Designing a minibinder for the Vps27 VHS domain

The target is the VHS domain of vacuolar protein sorting-associated protein 27 (Vps27) from Candida glabrata.

Target sequence: SESIPNGELNLPVALEISDILRSRRIAPKDGMRCLKKRITNTTNNPNTQLSSWKLVEICIKNGGIPFLREICSREFMDTMEHTILKYDDSDEVVELVTTMLYELYLAFQNDSQLNYVSRVYDKLRQRGVKFP

Its site is a mostly helical surface with neighbouring loops, approached by a 94-residue minibinder.

Starting binder sequence: PPSPGELELGRLLARAHADELSMRLLVALLRAGDRLEDHAYFRDSDGRVIAVLAMDEPYFEPPPDAERVSLEEIRAEVREYRRRVRERTGEPPQ

Co-folded model of the target and the binder:
Amino acid sequence: SESIPNGELNLPVALEISDILRSRRIAPKDGMRCLKKRITNTTNNPNTQLSSWKLVEICIKNGGIPFLREICSREFMDTMEHTILKYDDSDEVVELVTTMLYELYLAFQNDSQLNYVSRVYDKLRQRGVKFP
Amino acid sequence: PPSPGELELGRLLARAHADELSMRLLVALLRAGDRLEDHAYFRDSDGRVIAVLAMDEPYFEPPPDAERVSLEEIRAEVREYRRRVRERTGEPPQ
Repeated sequence: SESIPNGELNLPVALEISDILRSRRIAPKDGMRCLKKRITNTTNNPNTQLSSWKLVEICIKNGGIPFLREICSREFMDTMEHTILKYDDSDEVVELVTTMLYELYLAFQNDSQLNYVSRVYDKLRQRGVKFP
Repeated sequence: PPSPGELELGRLLARAHADELSMRLLVALLRAGDRLEDHAYFRDSDGRVIAVLAMDEPYFEPPPDAERVSLEEIRAEVREYRRRVRERTGEPPQ
């Protein structure tokens, strides 16, 4: 039988998207909101959810610091938290987003201006979420 | 209203999704739980299906040679594809 898709991502296009974010051709908050809108509007499509979160991961790594600060905002962190706690349609999506939050926590645990990530991390740990 | 940057990003997001789909990939999306009815479909002159998320349709500019394909036609093609795979492998339909 055919292999099941695992949220394959068009990597050249994904890198082009991250370049737009890094270059500030879109305001960082608007870029974050575009990605959030895609995630919230595709919850019924688990493979698309997975590829969308993989895109977020690429943008976190390559989209530049102003965009990364918007990812660490309450608005986007609440979306990550909701996915981790409530998304039932794909264990793989939940695992990816949980790992992403942990990596953001490690990157920003010493940043007093972006400590909301640590607060979300601590809250999820207390609720029994298993981090790496 | 979307800014010029939001429109550019939206077009790239729509293209990224559309560039990844073939009939084989479309059937595999169904196996992962994605819904055919949440997409719009076009067929280019080479016969290749282009699927776009419904949310992306306002940002999607189909190739000039592409024509819209109905959901009913896509469902029929998916059924025929699954039948052919079953005949090749002997596995029951999914």

Target V13, I17, I20, I26 and C34 form a hydrophobic patch under the binder's first helix, bordered by charged E16, R25 and R38. A binder loop meets a polar stretch, target N44 to T48.

All structures and effects described here come from computation, with none measured by experiment. Each variant changes the template, meaning the best binder so far.

Problem: Should I prioritize G10L with A28R when choosing which binders to make?

Solution: Yes, predicted binding rises. Binder G10 has no steady contact, whereas leucine reaches target C34. Binder position 28 moves from target P5 to I4. Added nonpolar contact may explain the gain, but neither change is tested alone. Both enter the template.

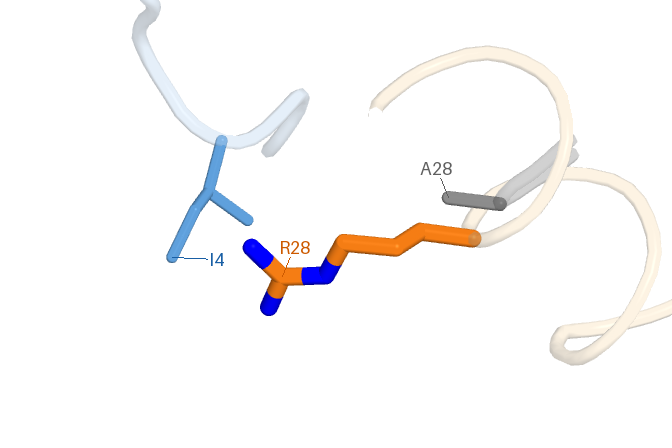
A28R near target I4, with the old binder laid onto the new pose, the old side chain gray, the new one orange and target residues blue. Each close-up shows one of several predicted models, with close polar atoms joined by dashes; a bond that most other predictions lack is treated as absent in the text.

Problem: Is binding better after H17F and D34N, or not?

Solution: Not better; predicted binding is about the same. Binder H17 hydrogen-bonds to target R38 and S51, while phenylalanine rests against those residues and L9, S52 and L55. Wider packing may offset the lost bonds. Binder position 34 only grazes the target either way. The template stays.

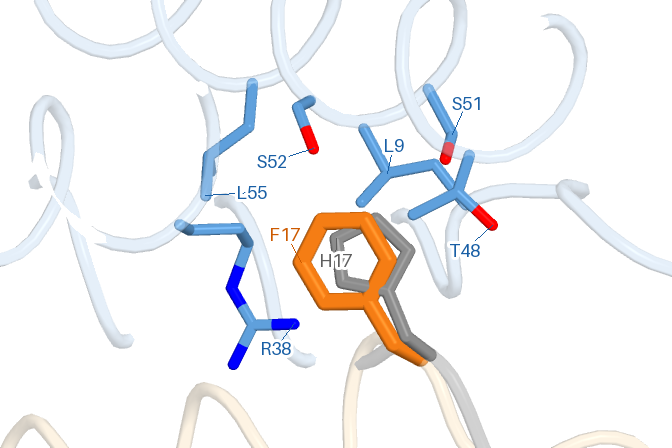
H17F among target L9, R38, T48, S51, S52 and L55.

Problem: What's the likely effect of E8A, L13I and R15K?

Solution: A large predicted loss in binding. The binder gives up salt bridges from E8 to target R25 and from R15 to target E16, plus E8's contact with target I20. Binder I13 keeps target I17 and R38 and adds L55, but isoleucine branches near the backbone and may suit this helix less well than leucine. The causes cannot be separated, and nothing is kept.

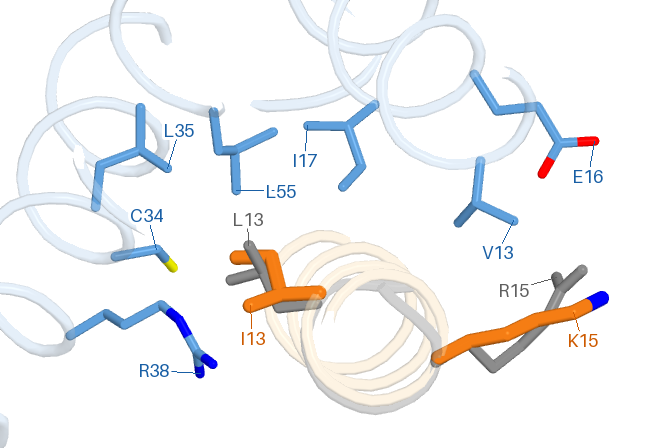
L13I and R15K with target V13, E16, I17, R38 and L55.

Problem: Could you help me understand how L12W, D34H and M55Y affect recognition of the target?

Solution: Predicted recognition suffers greatly, and the binder cannot be placed reliably. In the template, binder L12 lies against target V13, E16, I17 and I20, binder M55 meets target R38 and N41, and binder D34 hardly engages. Bulky rings may not fit, but without a trustworthy structure that remains a guess. The template stands.

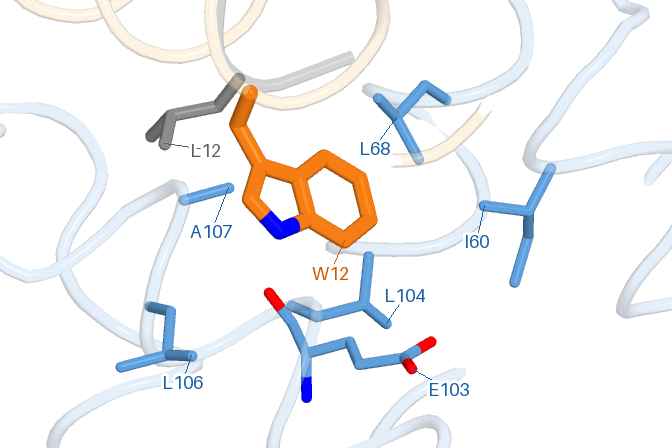
L12W with target I60, L68, E103, L104, L106 and A107, the old binder laid onto the new pose.

Problem: Should I prioritize D34H with D56R?

Solution: No, predicted binding falls steeply, and no dependable arrangement emerges. Binder D34 only brushes target N45 and P46, but binder D56 forms a salt bridge with target R38. Arginine there would replace attraction with repulsion. That is a plausible cause, although D34H appears in both unplaced variants so far and may contribute. Neither change is kept.

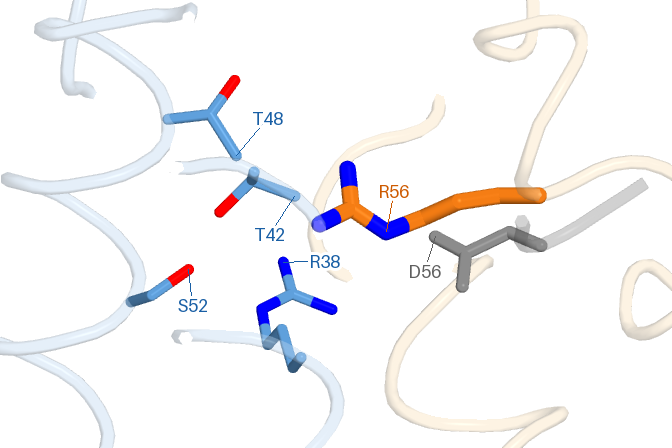
D56R with target R38, T42, T48 and S52.

Problem: Is binding better after E8Q and L13I, or not?

Solution: No, it is predicted to be far worse. Neutral binder Q8 still touches target I20 but loses the salt bridge to R25. Binder I13 loses target I17, and binder L9 loses target I17 and C34. This second setback with L13I suggests that it disturbs the helix's fit, though position 8 changes both times. The template is retained.

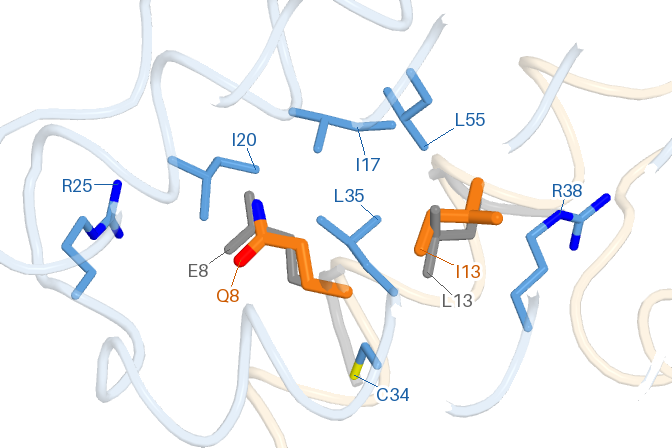
L13I and E8Q with target I17, I20, R25, C34 and R38.

Problem: What's the likely effect of E6V, L13Y and M55Y?

Solution: A loss in binding is expected. Binder V6 removes a like charge near target D30 but lets go of I26 and C34. Binder Y13 trades target R38 for C34, L35 and L55, and binder Y55 adds target T42. Meanwhile, binder R15 loses its salt bridge and binder L12 leaves target I20. The larger rings may shift the helix, and the changes are dropped.

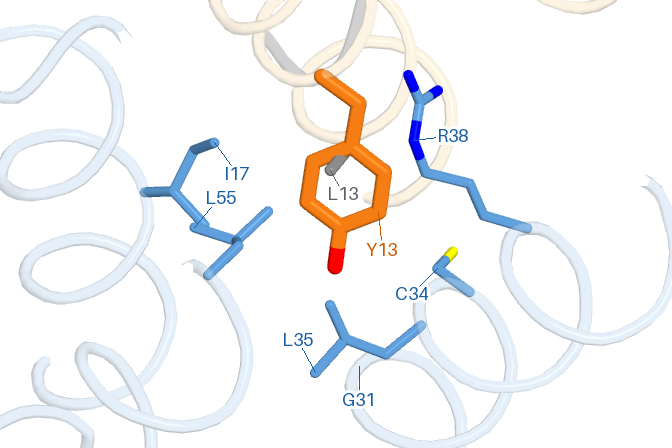
L13Y among target I17, G31, C34, L35, R38 and L55.

Problem: I wonder how D19Q and D34E affect the binder's recognition of the target.

Solution: Predicted recognition improves. Binder D19 has no steady partner, whereas glutamine hydrogen-bonds to target N47. Binder E34 settles against target N45, which aspartate only skims. Each side chain is one carbon longer, so reach may matter. A backbone hydrogen bond also appears between binder A16 and target N10. Both changes join the template.

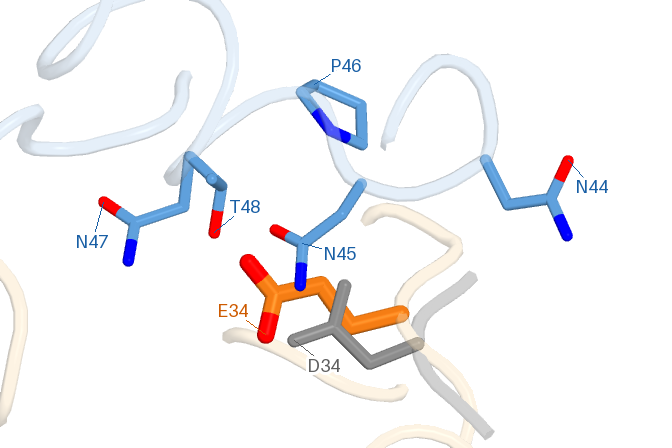
D34E beside target N44, N45, P46, N47 and T48.

Problem: Should I prioritize H39Y, A54R and Y59F?

Solution: There is no particular reason to; predicted binding is essentially unchanged. Binder H39's hydrogen bond to target N45 gives way to glancing tyrosine contacts, and binder positions 54 and 59 have no steady partner before or after. New contacts with target E2 and P5 may balance the losses. The template stays.

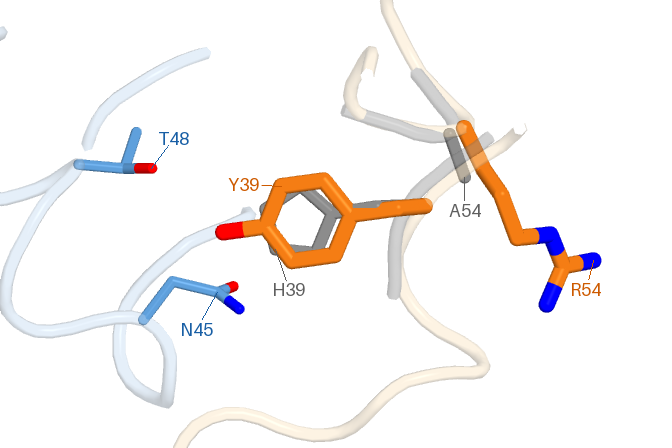
H39Y and A54R with target N45 and T48.

Problem: Is binding better after R15K, L29F and F42W, or not?

Solution: Better, yes, in the prediction. Binder K15 keeps target V13 but loses the salt bridge to E16. Binder position 29 touches target N47 either way, and binder position 42 has no steady contact. These local contacts do not explain the gain. It may come from new hydrogen bonds to the target backbone, from binder Q19 to target E8 and from binder E34 to target N47 and T48. All three changes carry forward.

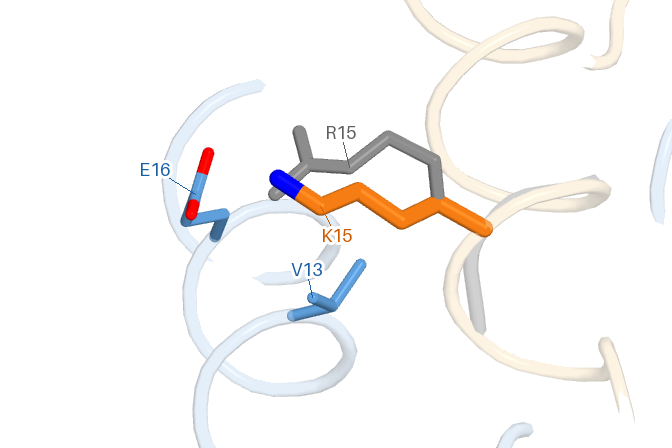
R15K beside target V13 and E16.

Problem: What's the likely effect of K15W, D38Y and M55L?

Solution: A large predicted loss in binding, with no reliable placement of the binder. In the template, binder K15 touches target V13, binder D38 hydrogen-bonds to target N45, and binder M55 lies against target R38. Large rings and a branched leucine may disrupt these contacts, but the cause is unresolved. None is kept.

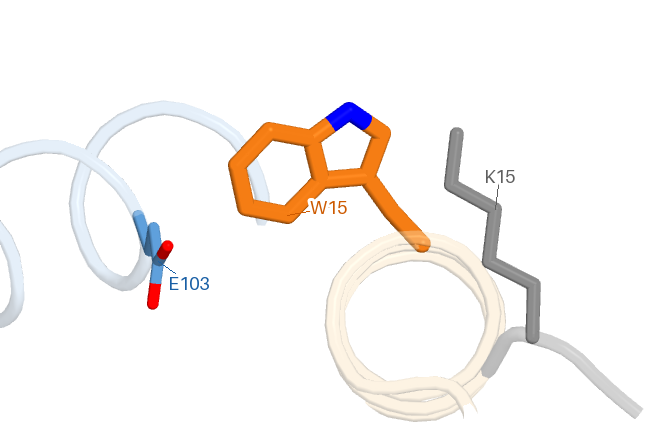
K15W with target E103, the old binder laid onto the new pose.

Problem: Could you help me understand what E8Y, H17S and A32Y do to recognition?

Solution: Predicted recognition suffers. Binder H17 nestles among target L9, R38, S51 and S52 and hydrogen-bonds to S51, whereas serine scarcely reaches R38. Binder Y8 trades the salt bridge with target R25 for a hydrogen bond to E16, and binder position 32 remains marginal. Since the earlier phenylalanine variant holds level, lost bulk at 17 is a reasonable suspect. The template stands.

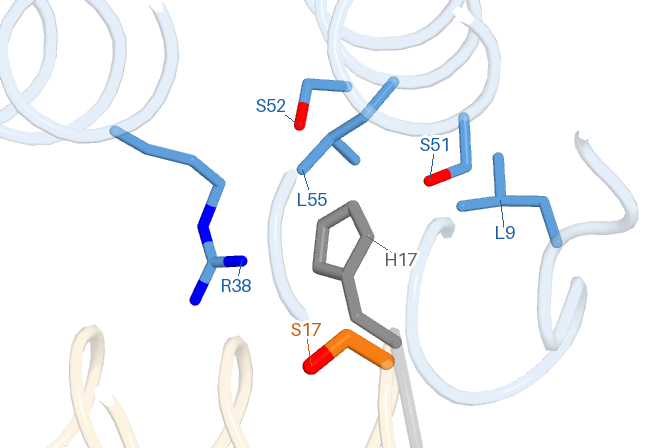
H17S among target L9, R38, S51, S52 and L55.

Problem: Should I prioritize L10Y, A16Y and G33S?

Solution: No, predicted binding falls despite new contacts. Binder Y10 reaches target C34, which L10 no longer steadily touches, and binder S33 adds a hydrogen bond to target N47. Binder Y16 spreads from target V13 to L9, I17, S51 and L55, but loses alanine's backbone bond to target N10. Binder H17 also loses packing against target L9 and S51, and binder L13 against target I17, suggesting that tyrosine displaces its neighbours. The changes are dropped.

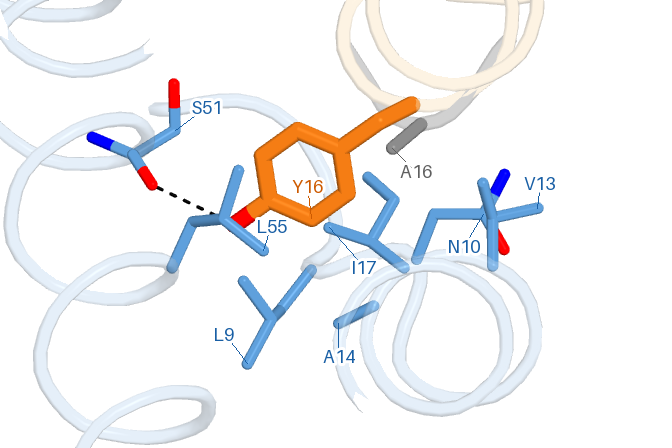
A16Y among target L9, N10, V13, A14, I17, S51 and L55.

Problem: Is binding better after E8A, L25G and E57A, or not?

Solution: Slightly better, as computed. Binder A8 gives up the salt bridge to target R25, binder G25 loses leucine's contact with target I4, and binder position 57 has no steady partner either way. The contacts do not explain this small gain. It does suggest that E8 is dispensable here, pointing further suspicion at L13I in the earlier losses. All three changes are kept.

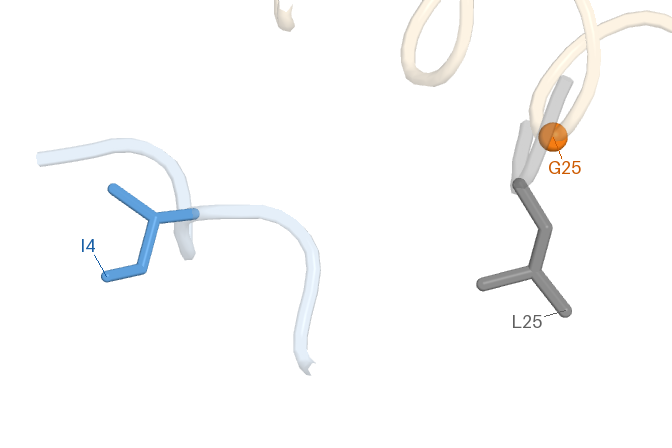
L25G beside target I4.

This last variant is the best overall, with far better predicted binding than the start and a confidently modelled interface. It carries E8A, G10L, R15K, D19Q, L25G, A28R, L29F, D34E, F42W and E57A.

Final binder sequence: PPSPGELALLRLLAKAHAQELSMRGLVRFLRAGERLEDHAYWRDSDGRVIAVLAMDAPYFEPPPDAERVSLEEIRAEVREYRRRVRERTGEPPQ

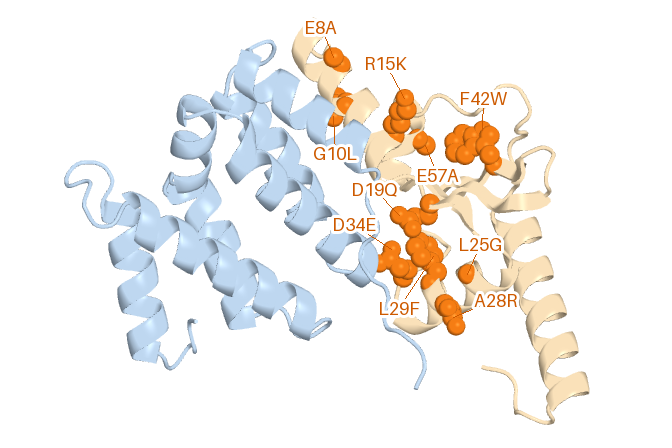
The final complex, with the target pale blue, the binder pale orange and side chains that differ from the start as orange spheres.

What does this target want from a binder? Every variant combines changes, so preferences at single positions are inferences. The predictions favor a helix that lays binder L9, L12 and L13 over the hydrophobic patch around target I17. They favor a small residue at binder 16, whose backbone meets target N10, and a ring at binder 17 beside target S51.

Around that core, they favor long polar side chains, binder Q19 and E34, that reach the target backbone. Binder R35 and D38 hold target N45, binder L53 covers target T42 and T48, and the binder's flexible M55 and acidic D56 meet target R38. Salt bridges to target E16 and R25 appear optional.

The predictions disfavor variants with isoleucine or tyrosine at binder 13, large rings at 12, 15, 16 or 38, serine at 17, histidine at 34, tyrosine or leucine at 55, or arginine at 56.